The starting design is an 89-residue minibinder against a bacterial ADP-heptose synthase. All structures and binding outcomes here come from computational prediction, and none has been tested experimentally.

Target sequence: MSSVGQILTRDDLVRRVQEDRAAGRTIAFANGCFDLLHVGHIRYLEAAAAEADRLIVAVNDDESVRRLKGEGRPILAAHDRAELVAALRWVDYVVIFPEPTAGPLLTALEPDVHCKGTDYTADSVPERDIVLGYGGRVAIVGDPKDHSTRDLLARIGKST

Starting binder sequence: SKRESKMRELIMTIIGYLRSKKKAEKYIKKLKESKDKEERKKAKNLIKYYARRASRQYAEVLKLAKELGISEEELEKLIKEIAEEMAKQ

Backbone model:
Amino acid sequence: MSSVGQILTRDDLVRRVQEDRAAGRTIAFANGCFDLLHVGHIRYLEAAAAEADRLIVAVNDDESVRRLKGEGRPILAAHDRAELVAALRWVDYVVIFPEPTAGPLLTALEPDVHCKGTDYTADSVPERDIVLGYGGRVAIVGDPKDHSTRDLLARIGKST
Amino acid sequence: SKRESKMRELIMTIIGYLRSKKKAEKYIKKLKESKDKEERKKAKNLIKYYARRASRQYAEVLKLAKELGISEEELEKLIKEIAEEMAKQ
């Protein structure tokens, strides 16, 4: 029976993707920190889910977020961030990953569509060559960025 | 440059196309060798899956070649060279 979005190990996710593929289902993939969810994340993930039959969301682990965003980040621990993402109705699978980029996951999973937000262009997606090389495509999805965690934190700081 | 970036995109798309074709061929072989009903069903689905991926990729290859001003003859040569390079591995 179909479950609410599940947080899976990489190995379990590889098996699940192979099952979906053998049943003729396509896979979309999105990644990010997802530290404090906002409407931009919601619209991004909804649009990513529309690209395929199943949506994988890869969430950075705490150490990789700290390296990317600096001291004091993440605000929420990886498991909490993954659990919140998994609760969204468009999300089928969630995986937490330690690598600085999604490249190793993309190589292991070979999803049909790698989805990035509108703050990228197709040319600027760092994993583009990996995706094209295994036969996938890149999609730029979601609304123009105007709800980032950085922008939200800046607004909170100014009002205090 | 923009032209160099698009040429790189073309090359990577050709690699993906050839890989998808190879996977479809692999499952065609598995279908011919398999007697198990469930394994045959999975192989048929995967043949269709990789064939559809290859078709989409080839359409993108043609689009990119046109945008780059690459003739059909030049494109065929490029695909052959990439296929030969991939076969060495």

Two binder helices form the interface. Helix 1 runs along the target's Arg128, Asp129 and Leu132 and reaches over to its Glu110. Helix 2 lies against target Arg21 and Ala22, Asp112 and the backbone around Gly135. Each mutant is compared with the parent, meaning the best design up to that point. Substituted residues always belong to the binder.

## Mutant 1: positions 53 and 56

Arg53 to Tyr is paired with Arg56 to Phe. Arg53 forms a salt bridge with target Asp112, hydrogen-bonds to the backbone of Glu110 and Tyr134, and packs on Gly135. Both arginines sit near positive target residues, Arg21 and Arg137 respectively.

The pair is predicted to impair binding severely. No reliable pose emerges, perhaps because tyrosine cannot supply arginine's charge and multiple hydrogen bonds.

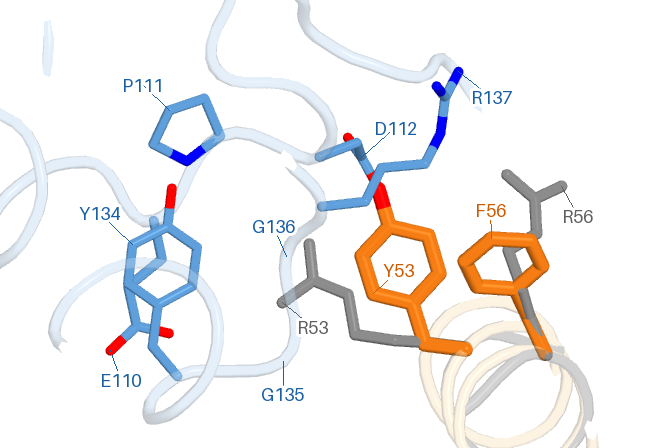
Arg53 to Tyr and Arg56 to Phe near target Glu110, Asp112 and Arg137, with old side chains gray, new ones orange and target residues blue. Dashes in these pictures mark polar contacts in a single prediction; some don't hold up in repeat predictions, and the text doesn't count them.

## Mutant 2: positions 16, 50 and 53

The substitutions are Gly16 to Glu, Tyr50 to Ala and Arg53 to Trp. Gly16 grazes target Leu132, Gly133 and Gly135, Tyr50 brushes target Arg21, and Arg53 bridges to target Asp112.

This set is predicted to be strongly deleterious, and its placement is uncertain. Losing the arginine's polar contacts or crowding the space beside Gly16 could each explain it.

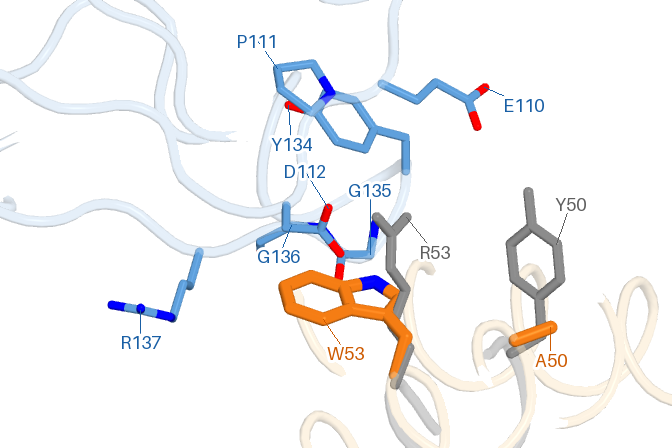
Arg53 to Trp and Tyr50 to Ala, with target Glu110, Asp112 and Tyr134.

## Mutant 3: positions 8, 12 and 45

Arg8 to Val, Met12 to Leu and Asn45 to Ala come together. Arg8 makes a salt bridge with target Asp129, Met12 rests on target Asp129 and Leu132, and Asn45 hydrogen-bonds to the backbone of target Ala22.

Together they are predicted to impair binding greatly, leaving no dependable pose. Valine and alanine cannot make the old polar bonds, and branched leucine may fit less well than flexible methionine.

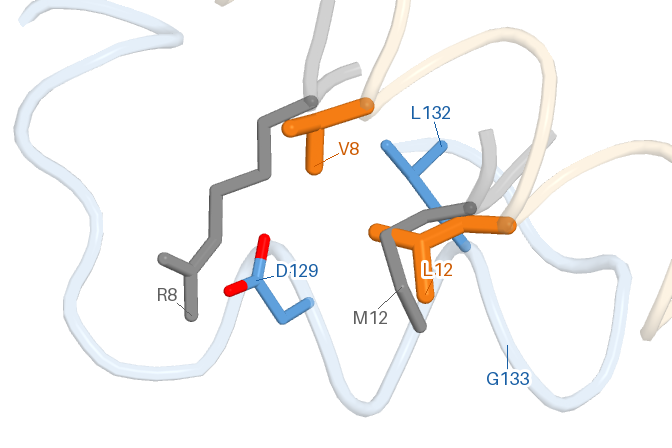
Met12 to Leu and Arg8 to Val beside target Asp129, Leu132 and Gly133.

## Mutant 4: positions 19, 45 and 49

This mutant carries Arg19 to Val, Asn45 to Lys and Tyr49 to Gln. Arg19 pairs with target Glu110 and Asn45 bonds to target Ala22, while Tyr49 both packs on and hydrogen-bonds to target Arg21 and Asp112.

The combination is predicted to be highly deleterious. The binder finds no convincing position, plausibly because both helices give up contacts at once.

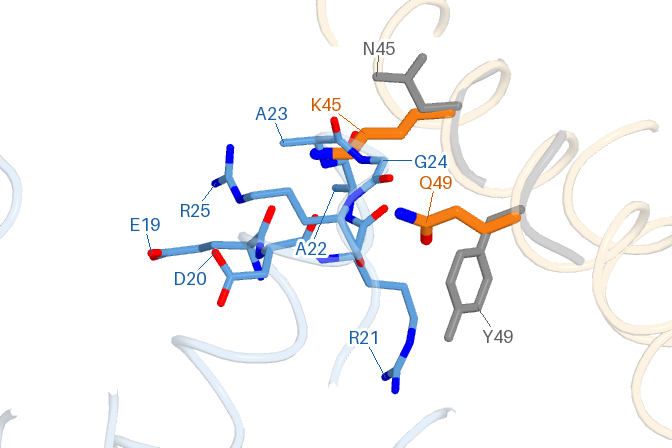
Tyr49 to Gln and Asn45 to Lys against the target stretch from Glu19 to Arg25.

## Mutant 5: positions 16, 23 and 45

Gly16 to Leu joins Lys23 to Gln and Asn45 to Ser. Gly16 lies close to target Gly133, Lys23 forms a salt bridge with target Glu110, and Asn45 reaches the backbone of target Ala22.

These changes are predicted to impair binding sharply, with no trustworthy pose. Leucine may be too bulky where glycine sat, and glutamine removes the charge facing Glu110.

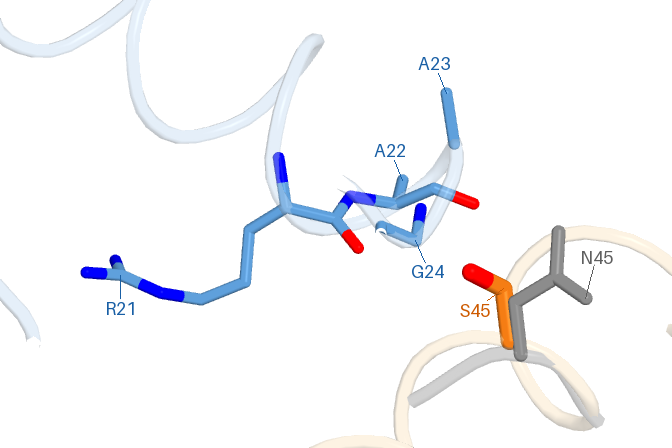
Asn45 to Ser near target Arg21, Ala22, Ala23 and Gly24.

## Mutant 6: positions 5 and 57

Ser5 to Gly accompanies Gln57 to Glu. Ser5 has no lasting target contact, whereas Gln57 packs on target Gly135 and hydrogen-bonds to its backbone.

The mutant is predicted to be deleterious. Glu57 keeps the packing but loses the bond, probably because a carboxylate cannot donate to a backbone carbonyl. Gly5 also stays clear of the target and may loosen helix 1.

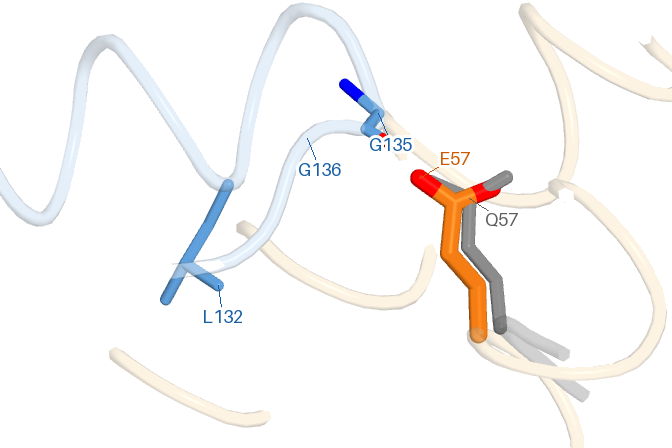
Gln57 to Glu beside target Leu132, Gly135 and Gly136.

## Mutant 7: positions 5, 19 and 46

Here the substitutions are Ser5 to Gln, Arg19 to Glu and Leu46 to Met. Ser5 is free of steady contacts, Arg19 bridges to target Glu110, and Leu46 packs on target Arg21 and Ala22.

The trio is predicted to impair binding heavily, and its pose is unresolved. A likely contributor is the charge reversal, which would turn attraction to Glu110 into repulsion.

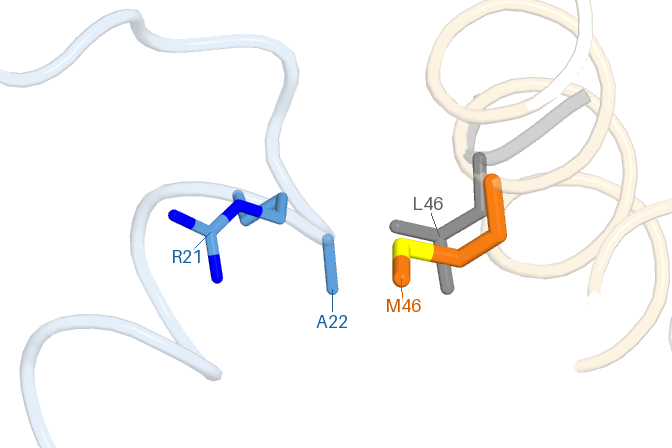
Leu46 to Met next to target Arg21 and Ala22.

## Mutant 8: positions 8 and 19

Arg8 to Lys and Arg19 to Ala alter the partners of target Asp129 and Glu110, respectively.

This is predicted to be deleterious. Neither new residue holds a steady contact, and the binder shifts. Its Met12 leaves target Asp129 and Leu132, and its Glu9 moves near the like-charged Asp129, although Arg53 gains a salt bridge to target Glu110. The two arginines may together hold helix 1 in register.

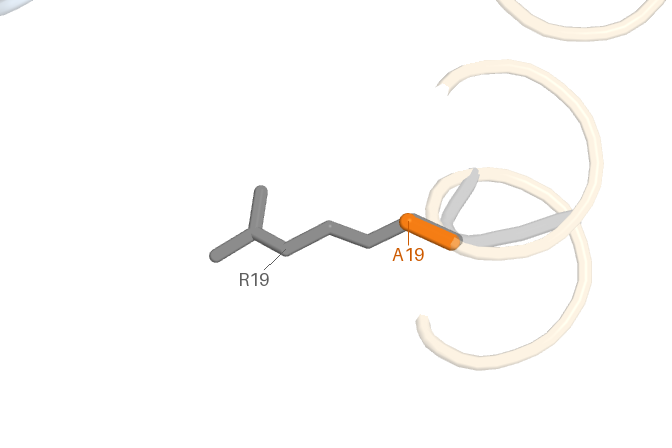
Arg19 to Ala, with the old binder laid onto the new pose and no target residue near enough to draw.

## Mutant 9: positions 5, 49 and 56

Ser5 to Thr is combined with Tyr49 to Arg and Arg56 to Tyr. Ser5 makes no regular contact, Tyr49 lies on target Arg21 and Asp112, and Arg56 is near target Arg137.

The result is predicted to be very deleterious, with no credible pose. Arginine at 49 would remove the ring's packing and put positive charge beside Arg21, which may be the cause.

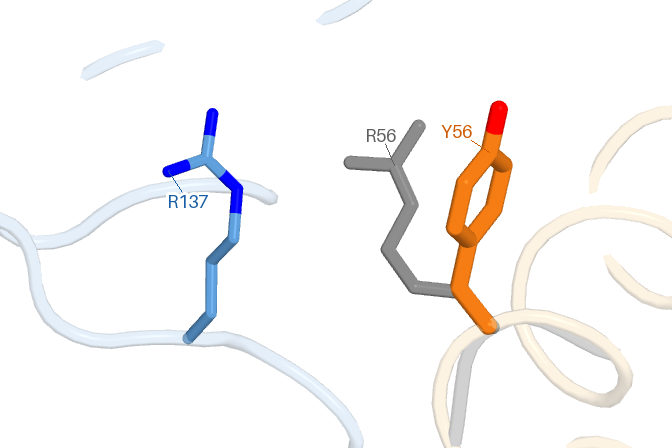
Arg56 to Tyr near target Arg137.

## Mutant 10: positions 57 and 61

Gln57 to His comes with Val61 to Ile. Gln57 bonds to and packs on target Gly135, while Val61 has no steady target contact.

The pair is predicted to improve binding greatly and becomes the parent. His57 hydrogen-bonds to the backbone of target Leu132 and packs on Gly135 and Gly136, and the binder's Arg53 now also packs on target Asp112. The ring may suit this exposed backbone because it offers both a flat face and a donor. Ile61 stays off the target but could help the binder's own packing.

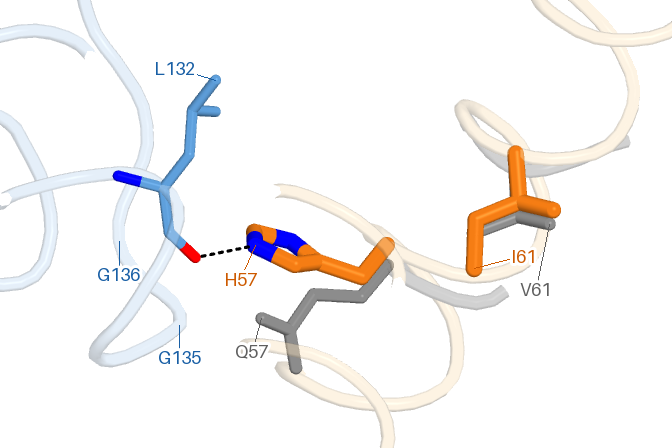
Gln57 to His and Val61 to Ile, with target Leu132, Gly135 and Gly136.

## Mutant 11: positions 9, 15 and 45

The substitutions are Glu9 to Gln, Ile15 to Thr and Asn45 to Thr. Glu9 bridges to target Arg128 but sits near the like-charged Asp123. Ile15 skims target Gly133, and Asn45 bonds to and packs on target Ala22.

This set is predicted to be beneficial, and all of it is carried forward. Gln9 packs on Arg128, Thr15 settles on Gly133, and Thr45 only brushes the target from Arg21 to Gly24. Relief of the repulsion from Asp123 may outweigh the lost salt bridge, and the Asn45 hydrogen bond appears dispensable.

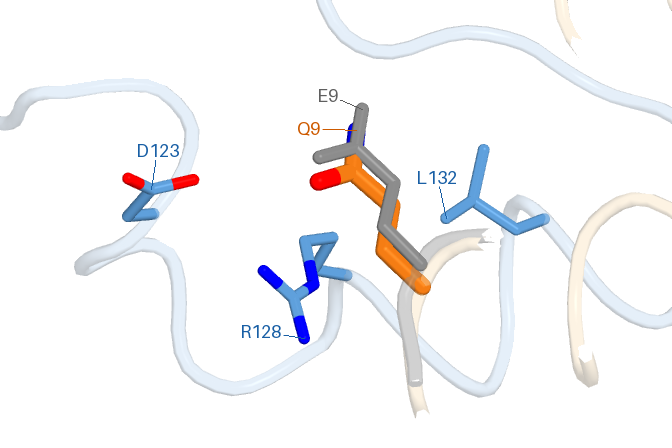
Glu9 to Gln among target Asp123, Arg128 and Leu132.

## Mutant 12: positions 5, 56 and 57

Ser5 to Glu, Arg56 to Asn and His57 to Asn are made together. Ser5 just reaches target Arg128, Arg56 is near target Arg137, and His57 bonds to the backbone of target Leu132.

They are predicted to improve binding, giving a new parent. Glu5 forms a salt bridge with Arg128, Asn56 has no steady contact, and Asn57 packs on and hydrogen-bonds to target Gly135. The binder's Gln9 also gains a hydrogen bond to target Asp123. Better charge matching at both target arginines is a plausible reason.

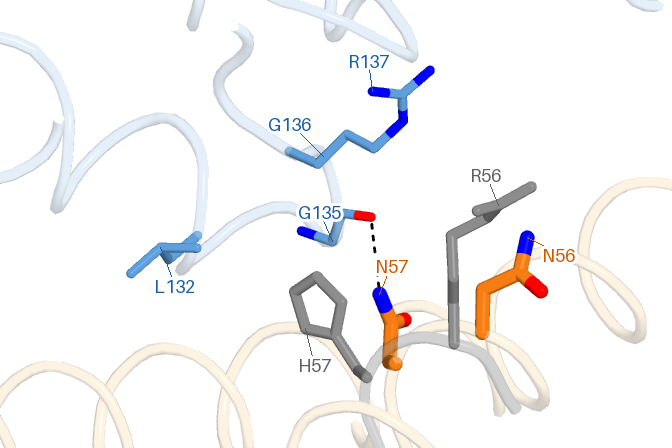
His57 to Asn and Arg56 to Asn near target Leu132, Gly135 and Arg137.

## Mutant 13: positions 12, 16 and 50

This mutant has Met12 to His, Gly16 to Leu and Tyr50 to Lys. In the parent, Met12 packs on target Asp129 and Leu132, Gly16 shares a backbone hydrogen bond with target Gly133, and Tyr50 rests on target Arg21.

The changes are predicted to be severely deleterious, and no reliable pose remains. Leucine could push the two backbones apart, while lysine may be repelled by Arg21.

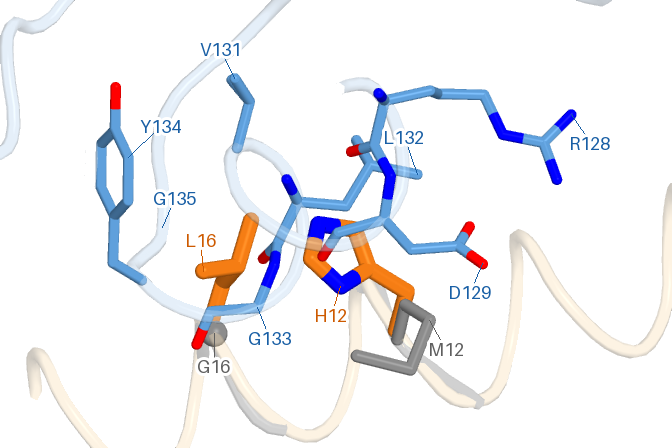
Met12 to His and Gly16 to Leu along the target stretch from Arg128 to Gly135.

## Mutant 14: positions 45 and 53

Thr45 to Phe is paired with Arg53 to His. Thr45 packs on target Ala22 and Ala23, and Arg53 ties together target Glu110, Asp112 and Tyr134.

The pair is predicted to impair binding markedly. The binder adopts a different pose in which neither new residue keeps a target contact. Histidine is probably too short to replace arginine, and phenylalanine may crowd the alanines.

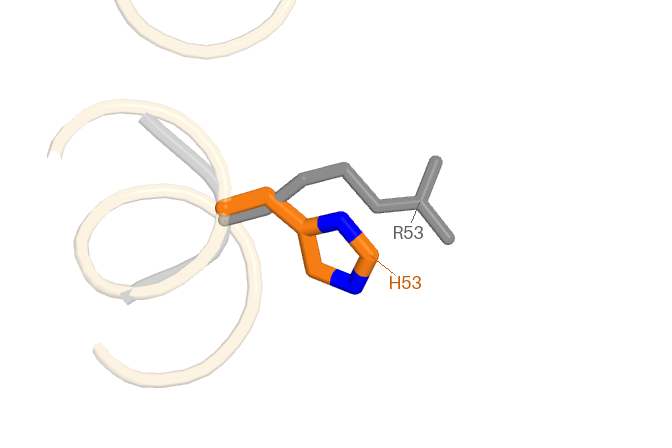
Arg53 to His, with the old binder laid onto the new pose and no target residue within drawing distance.

## Mutant 15: positions 46 and 53

Leu46 to Ser accompanies Arg53 to Trp. Leu46 covers target Arg21 and Ala22, and Arg53 bonds to target Asp112 and the nearby backbone.

This mutant is predicted to be strongly deleterious, and it cannot be placed with confidence. Helix 2 probably loses both nonpolar packing and its main polar anchor.

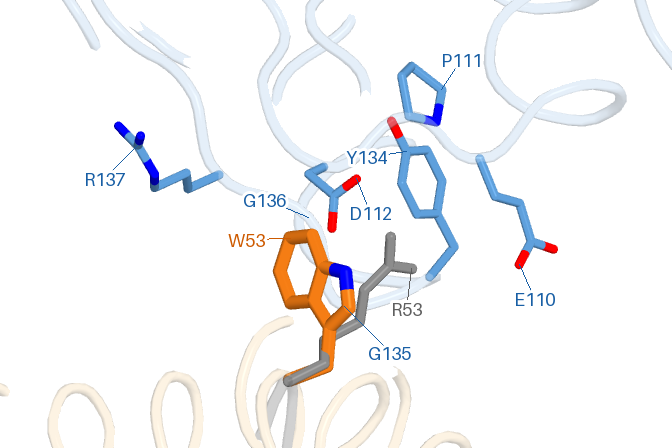
Arg53 to Trp with target Glu110, Asp112, Tyr134 and Gly135.

## Mutant 16: positions 9, 15 and 20

The substitutions are Gln9 to Ala, Thr15 to Ser and Ser20 to Asn. Gln9 hydrogen-bonds to target Asp123 and packs on Arg128 and Leu132. Thr15 lightly touches target Gly133, and Ser20 grazes target Tyr134 and Gly135.

The set is predicted to impair binding. Ala9 packs on target Asp129, Ser15 loses contact, and Asn20 bonds to the backbone of Tyr134. Helix 2 gains contacts, but the binder's Glu5 loses its salt bridge and Arg8 stops packing on Asp129. The weakened start of helix 1 seems to outweigh the gains.

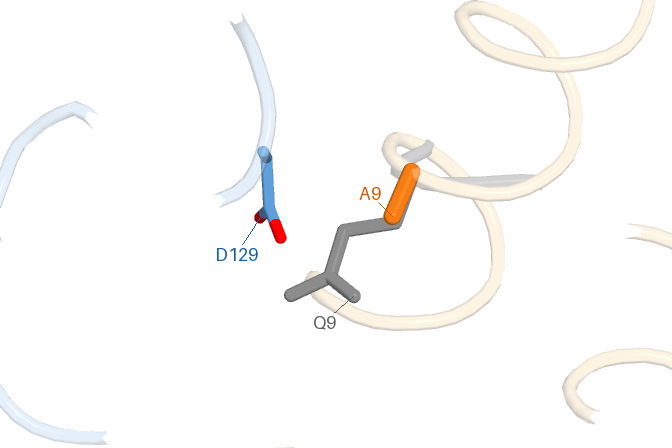
Gln9 to Ala beside target Asp129.

## The resulting design

Mutant 12 is the best design overall, with a confidently modelled interface and much better predicted binding than the start. It carries Ser5 to Glu, Glu9 to Gln, Ile15 to Thr, Asn45 to Thr, Arg56 to Asn, Gln57 to Asn and Val61 to Ile.

Final binder sequence: SKREEKMRQLIMTITGYLRSKKKAEKYIKKLKESKDKEERKKAKTLIKYYARRASNNYAEILKLAKELGISEEELEKLIKEIAEEMAKQ

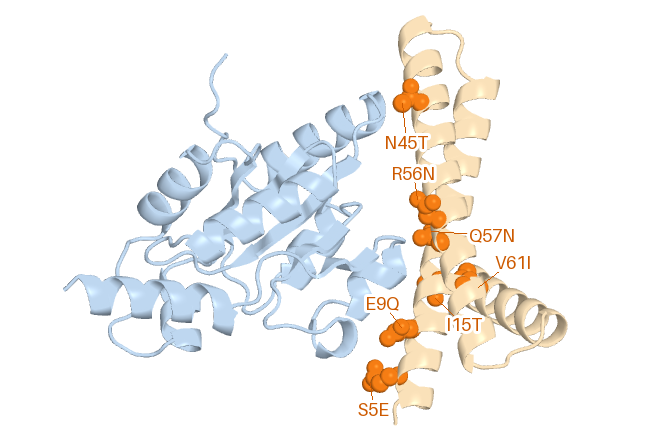
The final complex, with the target pale blue, the binder pale orange and side chains that differ from the start as orange spheres.

## What the target wants

Every mutant changes several residues, so these preferences are inferences. On helix 1, the predictions favor matched charges: Glu5 for target Arg128, Arg8 for Asp129, and Arg19 and Lys23 for Glu110. They also favor neutral, polar Gln9 near target Asp123, flexible Met12 on Leu132, and glycine at 16 to let the backbone approach Gly133.

On helix 2, they favor Arg53 for target Asp112 and the surrounding backbone, with Leu46, Tyr49 and Tyr50 packing on Arg21. Threonine suits position 45, a small neutral residue suits 56, and a hydrogen-bond donor such as His or Asn suits 57.

The changes to avoid, by these predictions, are rings at 53, larger residues at 16, removal of Tyr49 or Arg19, and an acid at 57.